# Designing a nanobody against a bacterial DUF1801 domain-containing protein

The target is a DUF1801 domain-containing protein from Bacteria.

Target sequence: MTDNQKTDVDAFLRDTQLVSPENHALIIAIRDMFRKADASFGETIKYGGLVFMSGKDLVGGIFVYRKHLSIEFSVGAGFADPDGFLEGKGKHRRHLKIRTMADLEAKKVATYIAQTVPETGAP

Starting nanobody: QVQLQESGGGLVQAGGSLRLSCAASGSTDNIRSMGWYRQAPGKEREFVAAIYWLGQTEYADSVKGRFTISRDNAKNTVYLQMNSLKPEDTAVYYCAVKPGEDDPVYYWGQGTQVTVSS

Folding the sequences together gives this model.
């Protein structure tokens, strides 16, 4: 992550805190899950959200809508999804809709984020 | 579905300004971004500007520094302030909505003509 990309992420999070403390808290919690899954993920701001990079590949991102937040996974169609929490109609992309902090545990968000790391075999 | 209504187009002399408006109605809860595209005769429709729900903005290089996109407090109306207009900015301007992850198709307004005379 370059100094400009770090500055962009810091500014995005600071602005989000001012505009929507609730979404800021969700973004921080989800970001920590990505960092725990792979400390080498790059971070940058794209498409109005915080995205995570494995090298040049965008592996996932956090995007805010009017009444919910989505965690998108670039290759989520290949994830194990025994509870059927993943949504999406695309060839590769899937997402989780998050409305509250409690949804992070209820939808097992950490287990999906773990699947963004190749060779983990997660969950 | 989302319905979009543009207004504010017209004829203006080079160097002048116009402000376009776009009001969104219908199923607006899942909008990721709202923005503007434009299409000149004989050209493909091109990106102009977008604003995302948390307020981040994007601009085409050709309009950066001259155009400003903004959104009202209810976040159902977006504006495009166009300053320092050039004849090259002459086009039909379309409001566009990128809906949420469940609907991959952009919604488009009917377009509003902007004509910049020299």
């Amino acid at each position: 992550m370059t100094d400009n990309q770090k500055t962009d992420v810091d500014a995005f999070l600071r602005d989000t805190q001012l505009v929507s403390p609730e979404n800021h808290a969700l973004i921080i919690a989800i970001r920590d899950m990505f960092r725990k899954a792979d400390a080498s993920f790059g971070e940058t701001i794209k498409y109005g959200g915080l995205v995570f990079m494995s090298g040049k590949d965008l592996v996932g991102g956090i995007f805010v809508y009017r009444k919910h937040l989505s965690i998108e996974f670039s290759v989520g169609a290949g994830f194990a999804d025994p509870d059927g929490f993943l949504e999406g109609k695309g060839k590769h992309r899937r997402h989780l809709k998050i409305r509250t902090m409690a949804d992070l545990e209820a939808k097992k968000v950490a287990t999906y984020i773990a699947q963004t790391v190749p060779e983990t075999g997660a969950p | 579905q989302v319905q979009l209504q543009e207004s504010g187009g017209g004829l203006v002399q080079a160097g002048g300004s116009l402000r376009l408006s776009c009001a969104a109605s219908g199923s607006t809860d899942n909008i990721r971004s709202m923005g503007w595209y434009r299409q000149a005769p004989g050209k493909e429709r091109e990106f102009v500007a977008a604003i995302y729900w948390l307020g981040q903005t994007e601009y085409a290089d050709s309009v950066k520094g001259r155009f400003t996109i903004s959104r009202d407090n209810a976040k159902n109306t977006v504006y495009l302030q166009m300053n320092s207009l050039k004849p090259e900015d002459t086009a039909v301007y379309y409001c566009a909505v990128k809906p949420g992850e469940d609907d991959p198709v952009y919604y488009w307004g009917q377009g509003t003509q902007v004509t910049v005379s020299s």

Every structure and binding outcome described here was computed; none was measured in a lab.

## CDR1 against the strands

Q: Arg32 sits in CDR1 of the binder. It lies against the target's Phe63 and Tyr65, hydrogen-bonds to Tyr65 and forms a salt bridge with Glu72. What does the shorter, uncharged side chain of R32N do?

A: Predicted affinity decreases, so the starting design remains the parent sequence. Asn32 keeps only its contact with Tyr65. The likely reason is the lost charge pairing: Asn cannot form a salt bridge with the target's Glu72.

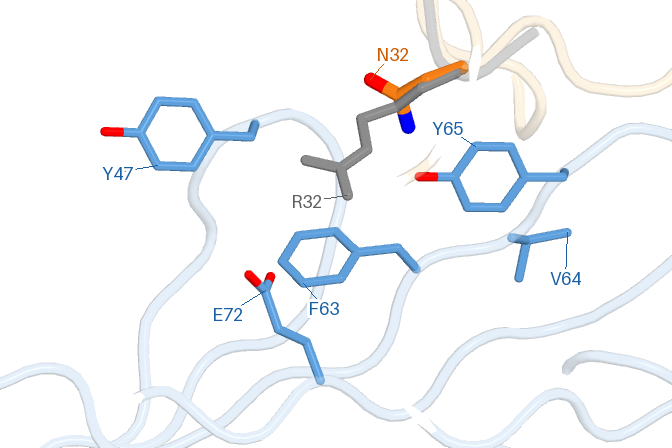
R32N in CDR1, with the old side chain in gray, the new one in orange and target residues including Tyr65 and Glu72 in blue. Dashes in these pictures mark polar contacts in a single prediction; only those that persist from model to model count as bonds in the text.

## CDR2 beside the helices

Q: In CDR2, the binder's Leu54 touches Phe12 and Val64 of the target, and Gln56 touches Gly48. Pro99, in CDR3, has no steady target contact. What happens with L54G + Q56Y + P99L?

A: The variant is predicted to stabilize the complex, and it becomes the parent sequence. Gly54 now makes only light contacts, while Tyr56 rests against Phe12 on a helix and Ile45 on a strand. Leu99 still touches nothing steadily. An aromatic ring meeting greasy residues probably helps, but three edits came together and the gain cannot be assigned to one.

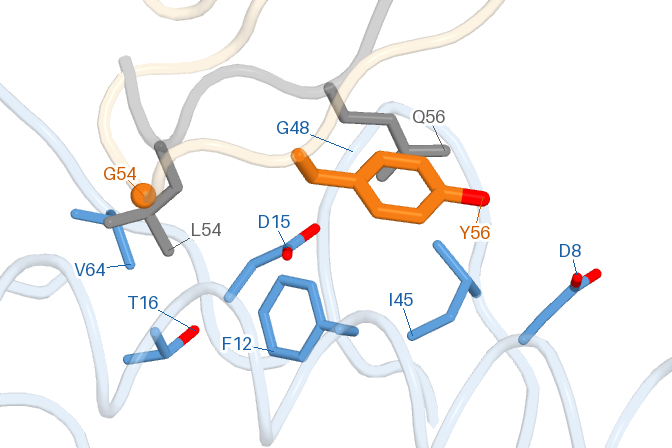
L54G + Q56Y in CDR2, near the target's Phe12, Ile45 and Val64.

Q: Tyr56 now covers the target's Phe12 and Ile45, and Asp29 in CDR1 lightly touches Tyr65, Arg66, Lys67 and His68. What does D29W + Y56N change?

A: Predicted affinity decreases sharply, and the parent sequence stands. Asn56 still reaches Phe12 and its side chain hydrogen-bonds to the backbone of Gly48, but the contact with Ile45 is gone. Trp29 only grazes Arg66 and Lys97. Both a ring and a negative charge have been removed, and either loss could matter.

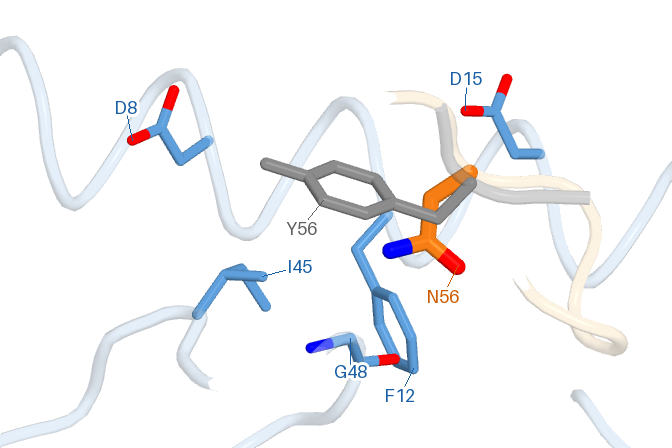
Y56N in CDR2, near the target's Phe12, Ile45 and Gly48.

Q: The binder's Gly54 has only light contacts with Asp15, Thr16, Val19 and Val64. Does G54L, which restores the original bulk beside Tyr56, make a difference?

A: Almost none: predicted affinity is essentially unchanged, and the edit is not carried forward. Leu54 does lie against Phe12, Thr16 and Val64, but Tyr56 loses its contact with Phe12. The new greasy contact may simply replace the old one.

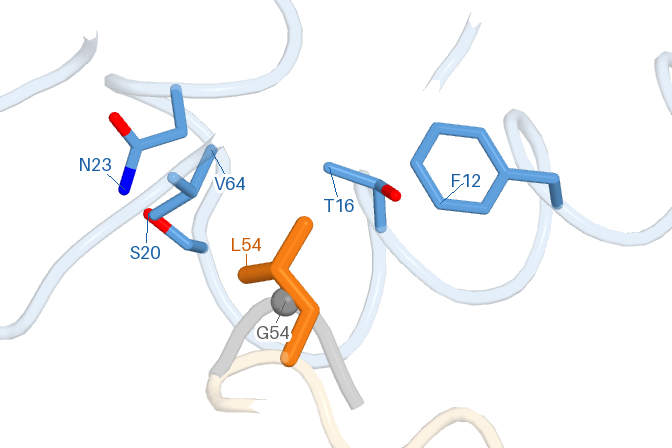
G54L in CDR2, near the target's Phe12, Thr16 and Val64.

## CDR1 beside Arg66 and Lys67

Q: Two neighbors in CDR1 face a basic loop of the target. Thr28 hydrogen-bonds to Arg66, and Asp29 makes light contacts around Arg66 and Lys67. How does T28Q + D29A fare?

A: This variant is predicted to destabilize the complex, so the parent sequence is kept. Gln28 and Ala29 both make only slight contact with the target, and the hydrogen bond to Arg66 disappears. Losing an acidic side chain beside two basic residues is a plausible cause, though the edits were not separated.

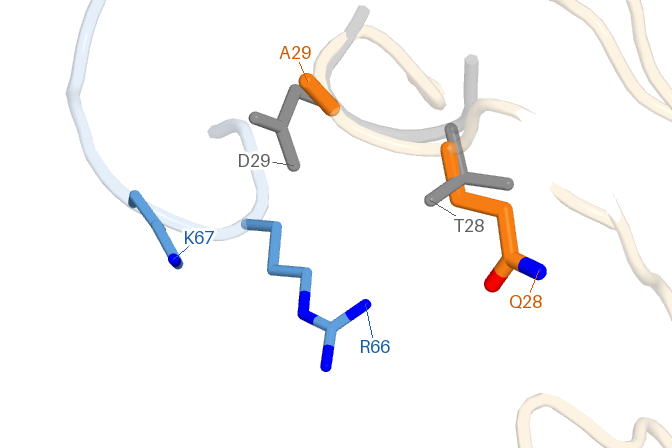
T28Q + D29A in CDR1, beside the target's Arg66 and Lys67.

Q: R32N returns, now alongside Gly54, Tyr56 and Leu99. Arg32 still touches Phe63 and Tyr65 and pairs with Glu72, but it also sits close to the target's Arg93, which has the same charge. What does the edit do here?

A: Predicted affinity increases, and Asn32 joins the parent sequence. Its side chain hydrogen-bonds to the backbone of Val64, and nearby Asn30 gains a hydrogen bond to His68. Glu101 gives up its salt bridge with Lys97. The same edit did worse in the starting design, so its value depends on its surroundings; relief from the nearby Arg93 may contribute.

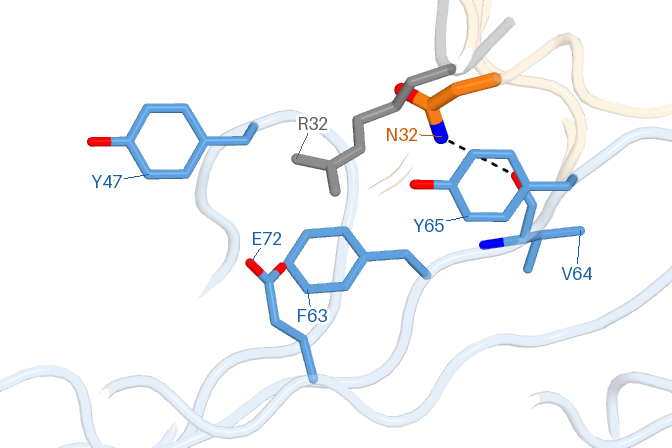
R32N in CDR1, near the target's Val64, Tyr65 and Glu72.

## The CDR2 and CDR3 loops

Q: Tyr56 lies against Phe12 and Ile45. What follows from replacing its ring with a negative charge, in Y56E?

A: Predicted affinity falls by a large margin, and Tyr56 stays. The whole binder shifts on the target: Glu56 now pairs with Lys97 and hydrogen-bonds to His68 and Ser70, but sits near the like-charged Glu72. The new polar contacts apparently do not repay the loss of the aromatic contact and the original placement.

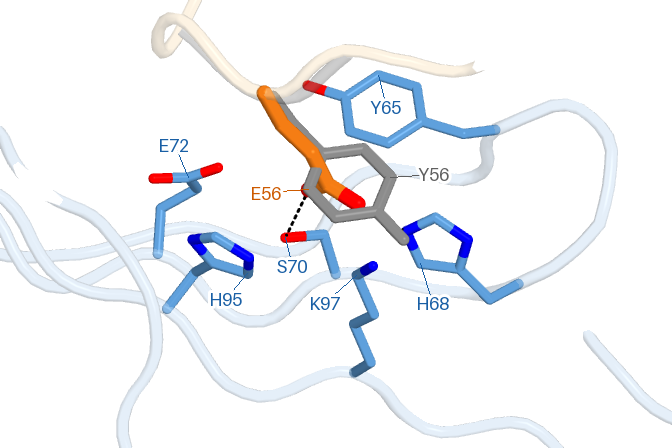
Y56E in CDR2, with target residues including His68, Glu72 and Lys97.

Q: Tyr52 lies against Tyr47 and Gly48 in a target loop, and Trp53 covers Val64, Tyr65 and Arg66. In CDR3, the backbone of Gly100 hydrogen-bonds to Tyr65. What does Y52P + W53D + G100Y do?

A: The variant is predicted to destabilize the complex severely, and none of its edits is kept. The model finds no placement it can trust, so new contacts cannot be read. Removing two aromatic side chains is a reasonable suspect, but the added bulk at position 100 came along with it.

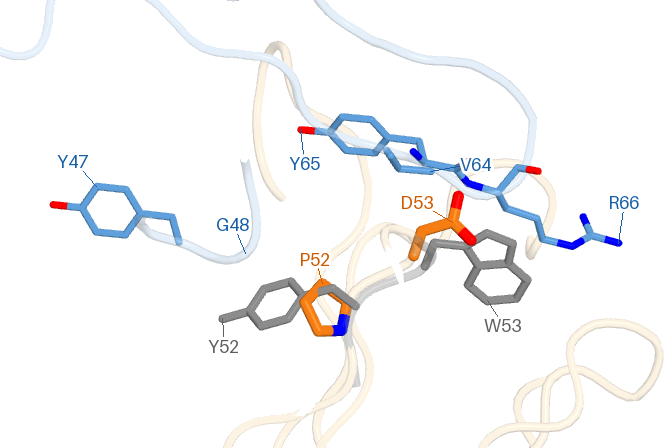
Y52P + W53D in CDR2, near the target's Tyr47, Val64 and Arg66.

Q: Y56F + G100A is a gentler pair. Phe56 keeps the ring that meets Phe12 and Ile45 but drops the hydroxyl, and Ala100 adds one small methyl group where Gly100's backbone bonds to Tyr65. Is that tolerated?

A: Predicted affinity drops steeply, and the parent sequence holds. Phe56 still meets Phe12 and Ile45 and adds Ala11, while Ala100 keeps the backbone hydrogen bond. Elsewhere, Asn30 loses its bond to His68 and Glu101 its bond to Ser70. These modest changes do not fully explain so large a drop.

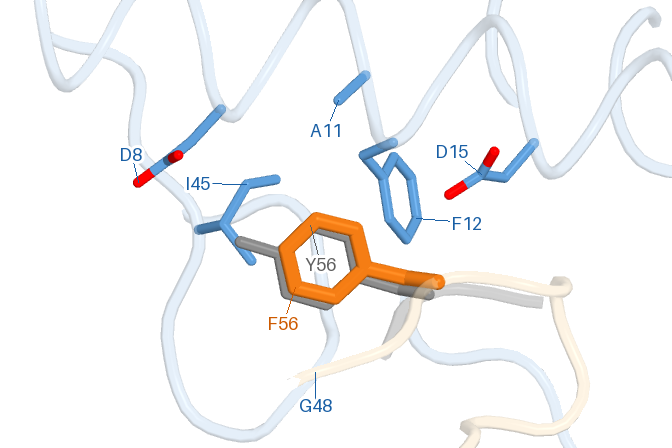
Y56F in CDR2, near the target's Ala11, Phe12 and Ile45.

Q: Lys98 and Val105 belong to CDR3, but neither has a steady contact with the target. Can K98Q + V105T matter?

A: Yes: the pair is predicted to stabilize the complex, and both edits enter the parent sequence. Gln98 and Thr105 still touch nothing steadily. Elsewhere, Asp29 gains a salt bridge with Lys67, Tyr56 reaches Ala11, and the backbone of Glu101 bonds to Tyr65, while some CDR1 hydrogen bonds are lost. The contacts do not show how the edits bring this about.

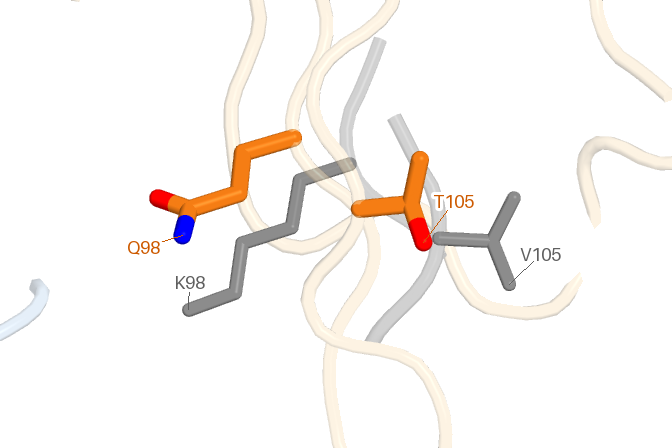
K98Q + V105T in CDR3, with no target residue close enough to be drawn.

## Across the three loops

Q: Ile31 lightly touches Val64 and Tyr65, and Gly54 has its light contacts by the helices. Glu101 does more: it touches Tyr65, Ser70 and His95, and hydrogen-bonds to His68 and Ser70. What does I31Y + G54L + E101S do?

A: Predicted affinity decreases greatly, leaving the parent sequence in place. Ser101 bonds to Ser70 and Glu72 but loses His68 and Tyr65. Leu54 gains Phe12 and Val64, while Tyr56 lets go of Phe12. Ser is shorter than Glu and uncharged, which may cost contacts, though three edits share the result.

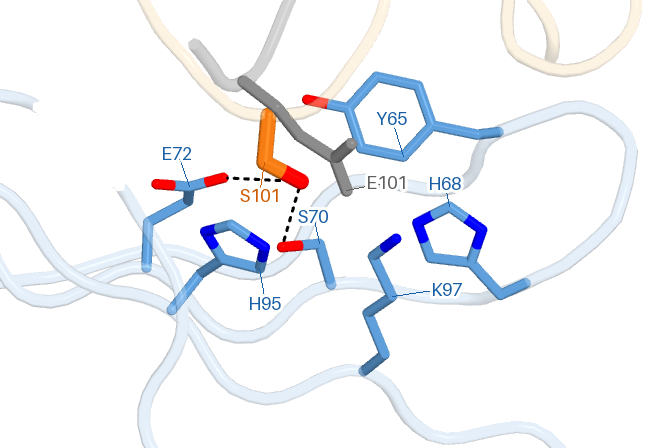
E101S in CDR3, near the target's His68, Ser70 and Glu72.

Q: Asp29 now forms salt bridges with Arg66 and Lys67, while its neighbor Asn30 only brushes Tyr65 and His68. What if the acid moves one position along, as in D29T + N30D?

A: The complex is predicted to be strongly destabilized, and the parent sequence is unchanged. Thr29 touches Arg66 and Lys67 only lightly, and Asp30 makes no more contact than Asn30 did. A negative charge at 30 apparently does not replace the one at 29.

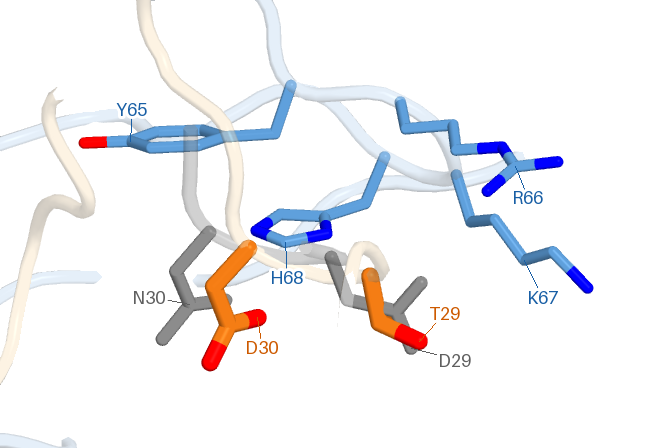
D29T + N30D in CDR1, near the target's Arg66, Lys67 and His68.

Q: N30M + Y56E + E101T touches three places: Asn30's light contacts, Tyr56's contacts with Ala11, Phe12 and Ile45, and Glu101's network around Tyr65, His68, Ser70 and His95. What is the result?

A: A large loss in predicted affinity, with nothing carried forward. The model offers no reliable placement, so there are no new contacts to interpret. Y56E was already harmful alone in an earlier parent, which may account for part of the loss.

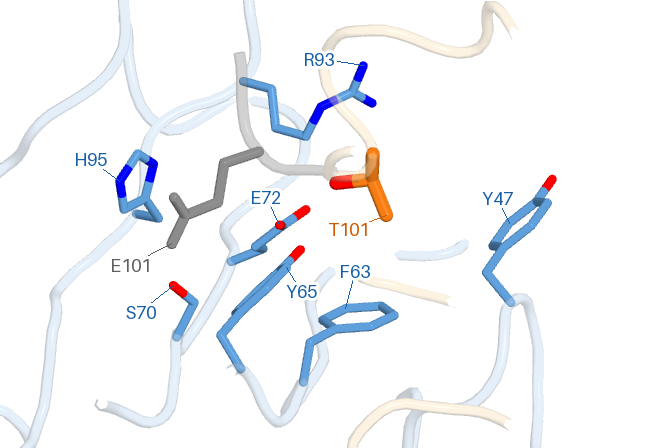
E101T in CDR3, near the target's Tyr65, Ser70 and His95.

Q: D29N is a close test of charge. Asn is nearly the same size as Asp but neutral. Does position 29, with its salt bridges to Arg66 and Lys67, need the charge itself?

A: It seems so. Predicted affinity decreases by a wide margin, and Asp29 is retained. Asn29 stays near Tyr65, Arg66, Lys67 and His68, but its contacts are slight and the salt bridges are gone. With size almost constant, lost charge is the simplest explanation.

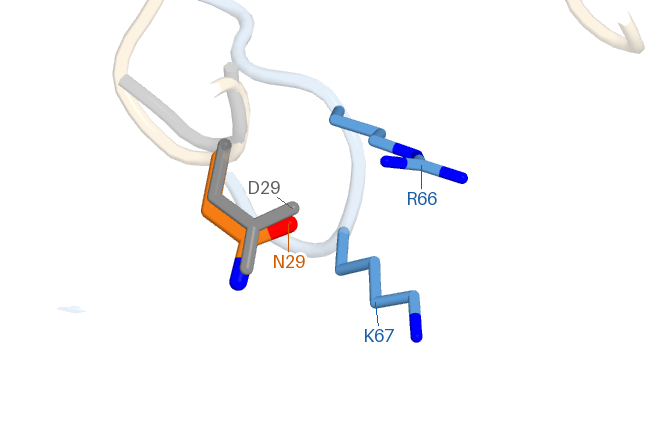
D29N in CDR1, beside the target's Arg66 and Lys67.

Q: Asn30 and Gly100 both make light contacts, Asn30 with Tyr65 and His68, Gly100 with Tyr65. What does N30D + G100Y do?

A: The variant is predicted to destabilize the complex heavily, so the parent sequence remains. Again no dependable placement emerges. A large Tyr in place of Gly may not fit, but the two edits cannot be told apart.

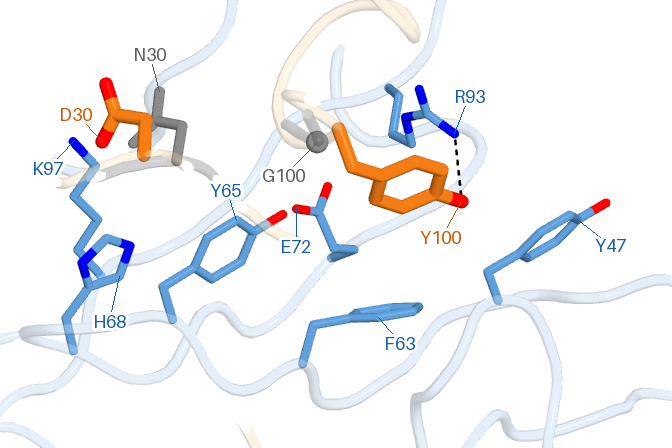
N30D + G100Y in CDR1 and CDR3, with target residues including Tyr65, His68 and Arg93.

Q: E101I tests Glu101 by itself, swapping an acid that bonds to His68 and Ser70 for a greasy side chain. Can Ile hold the position?

A: Predicted affinity decreases drastically, and Glu101 stays. Ile101 lies against Tyr47, Phe63 and Glu72 and keeps the backbone bond to Tyr65, but the bonds to His68 and Ser70 vanish. Ile has no polar group in its side chain to replace them.

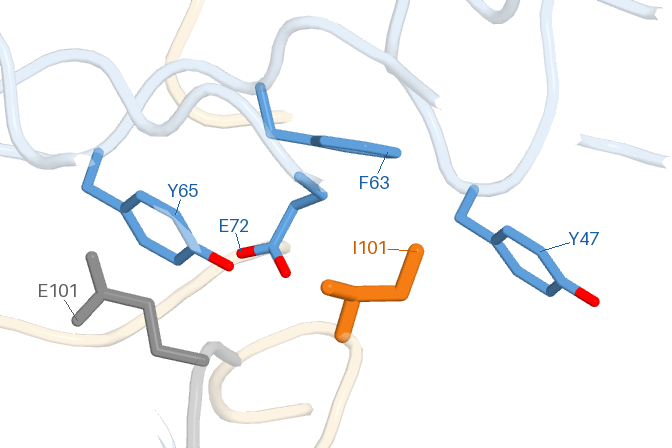
E101I in CDR3, near the target's Tyr47, Phe63 and Glu72.

Q: Gly54 makes light contacts near the helices, while Asp102 touches Gly88 and Lys89 and its side chain hydrogen-bonds to the backbone of Lys89. What does G54N + D102L do?

A: It is predicted to destabilize the complex by a large amount, and neither edit is adopted. Asn54 gains hydrogen bonds to Thr16 and the backbone of Phe12, while Leu102 moves to Tyr47, Leu58 and Arg93. Glu101 also loses His68 and His95. The lost polar contacts may outweigh the new ones, but the edits are not separated.

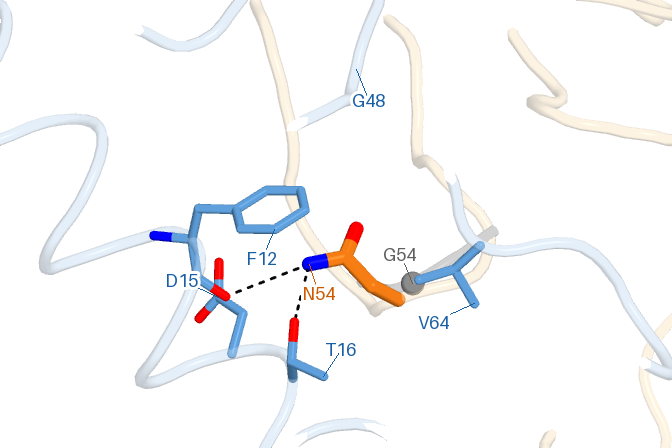
G54N in CDR2, near the target's Phe12, Thr16 and Val64.

## The final design

The best design overall is the parent sequence that adopted K98Q + V105T. Relative to the start it carries R32N + L54G + Q56Y + K98Q + P99L + V105T, and its predicted affinity is far higher.

Final design: QVQLQESGGGLVQAGGSLRLSCAASGSTDNINSMGWYRQAPGKEREFVAAIYWGGYTEYADSVKGRFTISRDNAKNTVYLQMNSLKPEDTAVYYCAVQLGEDDPTYYWGQGTQVTVSS

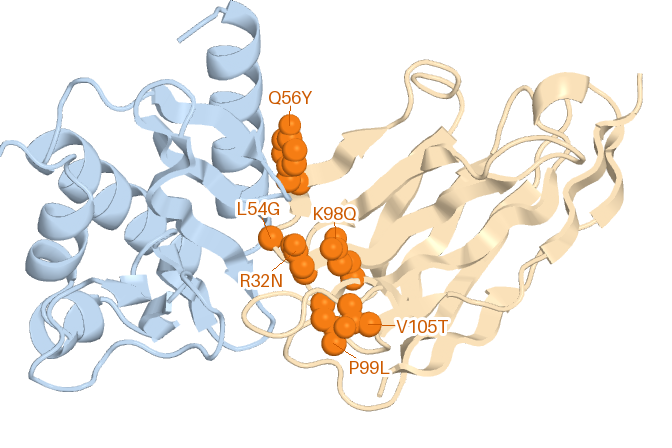
The whole final complex, with the target in pale blue, the binder in pale orange and the changed side chains as orange spheres.

## What this target wants from a binder

The predictions favor an acid at position 29, facing the target's basic Arg66 and Lys67. Every replacement there came with a loss, and D29N alone points to the charge.

Position 56 favors Tyr against Ala11, Phe12 and Ile45. Glu fails there on its own; Asn and Phe also did poorly, but only alongside other edits.

Position 101 favors Glu, which reaches His68 and Ser70. Ile alone is strongly disfavored, and Ser and Thr fared no better in combinations.

Other positions are less certain. Tyr52 and Trp53 supply aromatic contacts, Gly100 may need to stay small, and Asp102 meets the Lys89 loop, but their replacements were only tested in company. Gly and Leu are nearly equal at 54. Asn at 32 helps only in the right surroundings.

The predictions therefore advise against neutralizing Asp29, putting a charge at 56 or a greasy side chain at 101. They also suggest that positions without target contact, such as 98 and 105, are worth testing, even when the contacts cannot say why.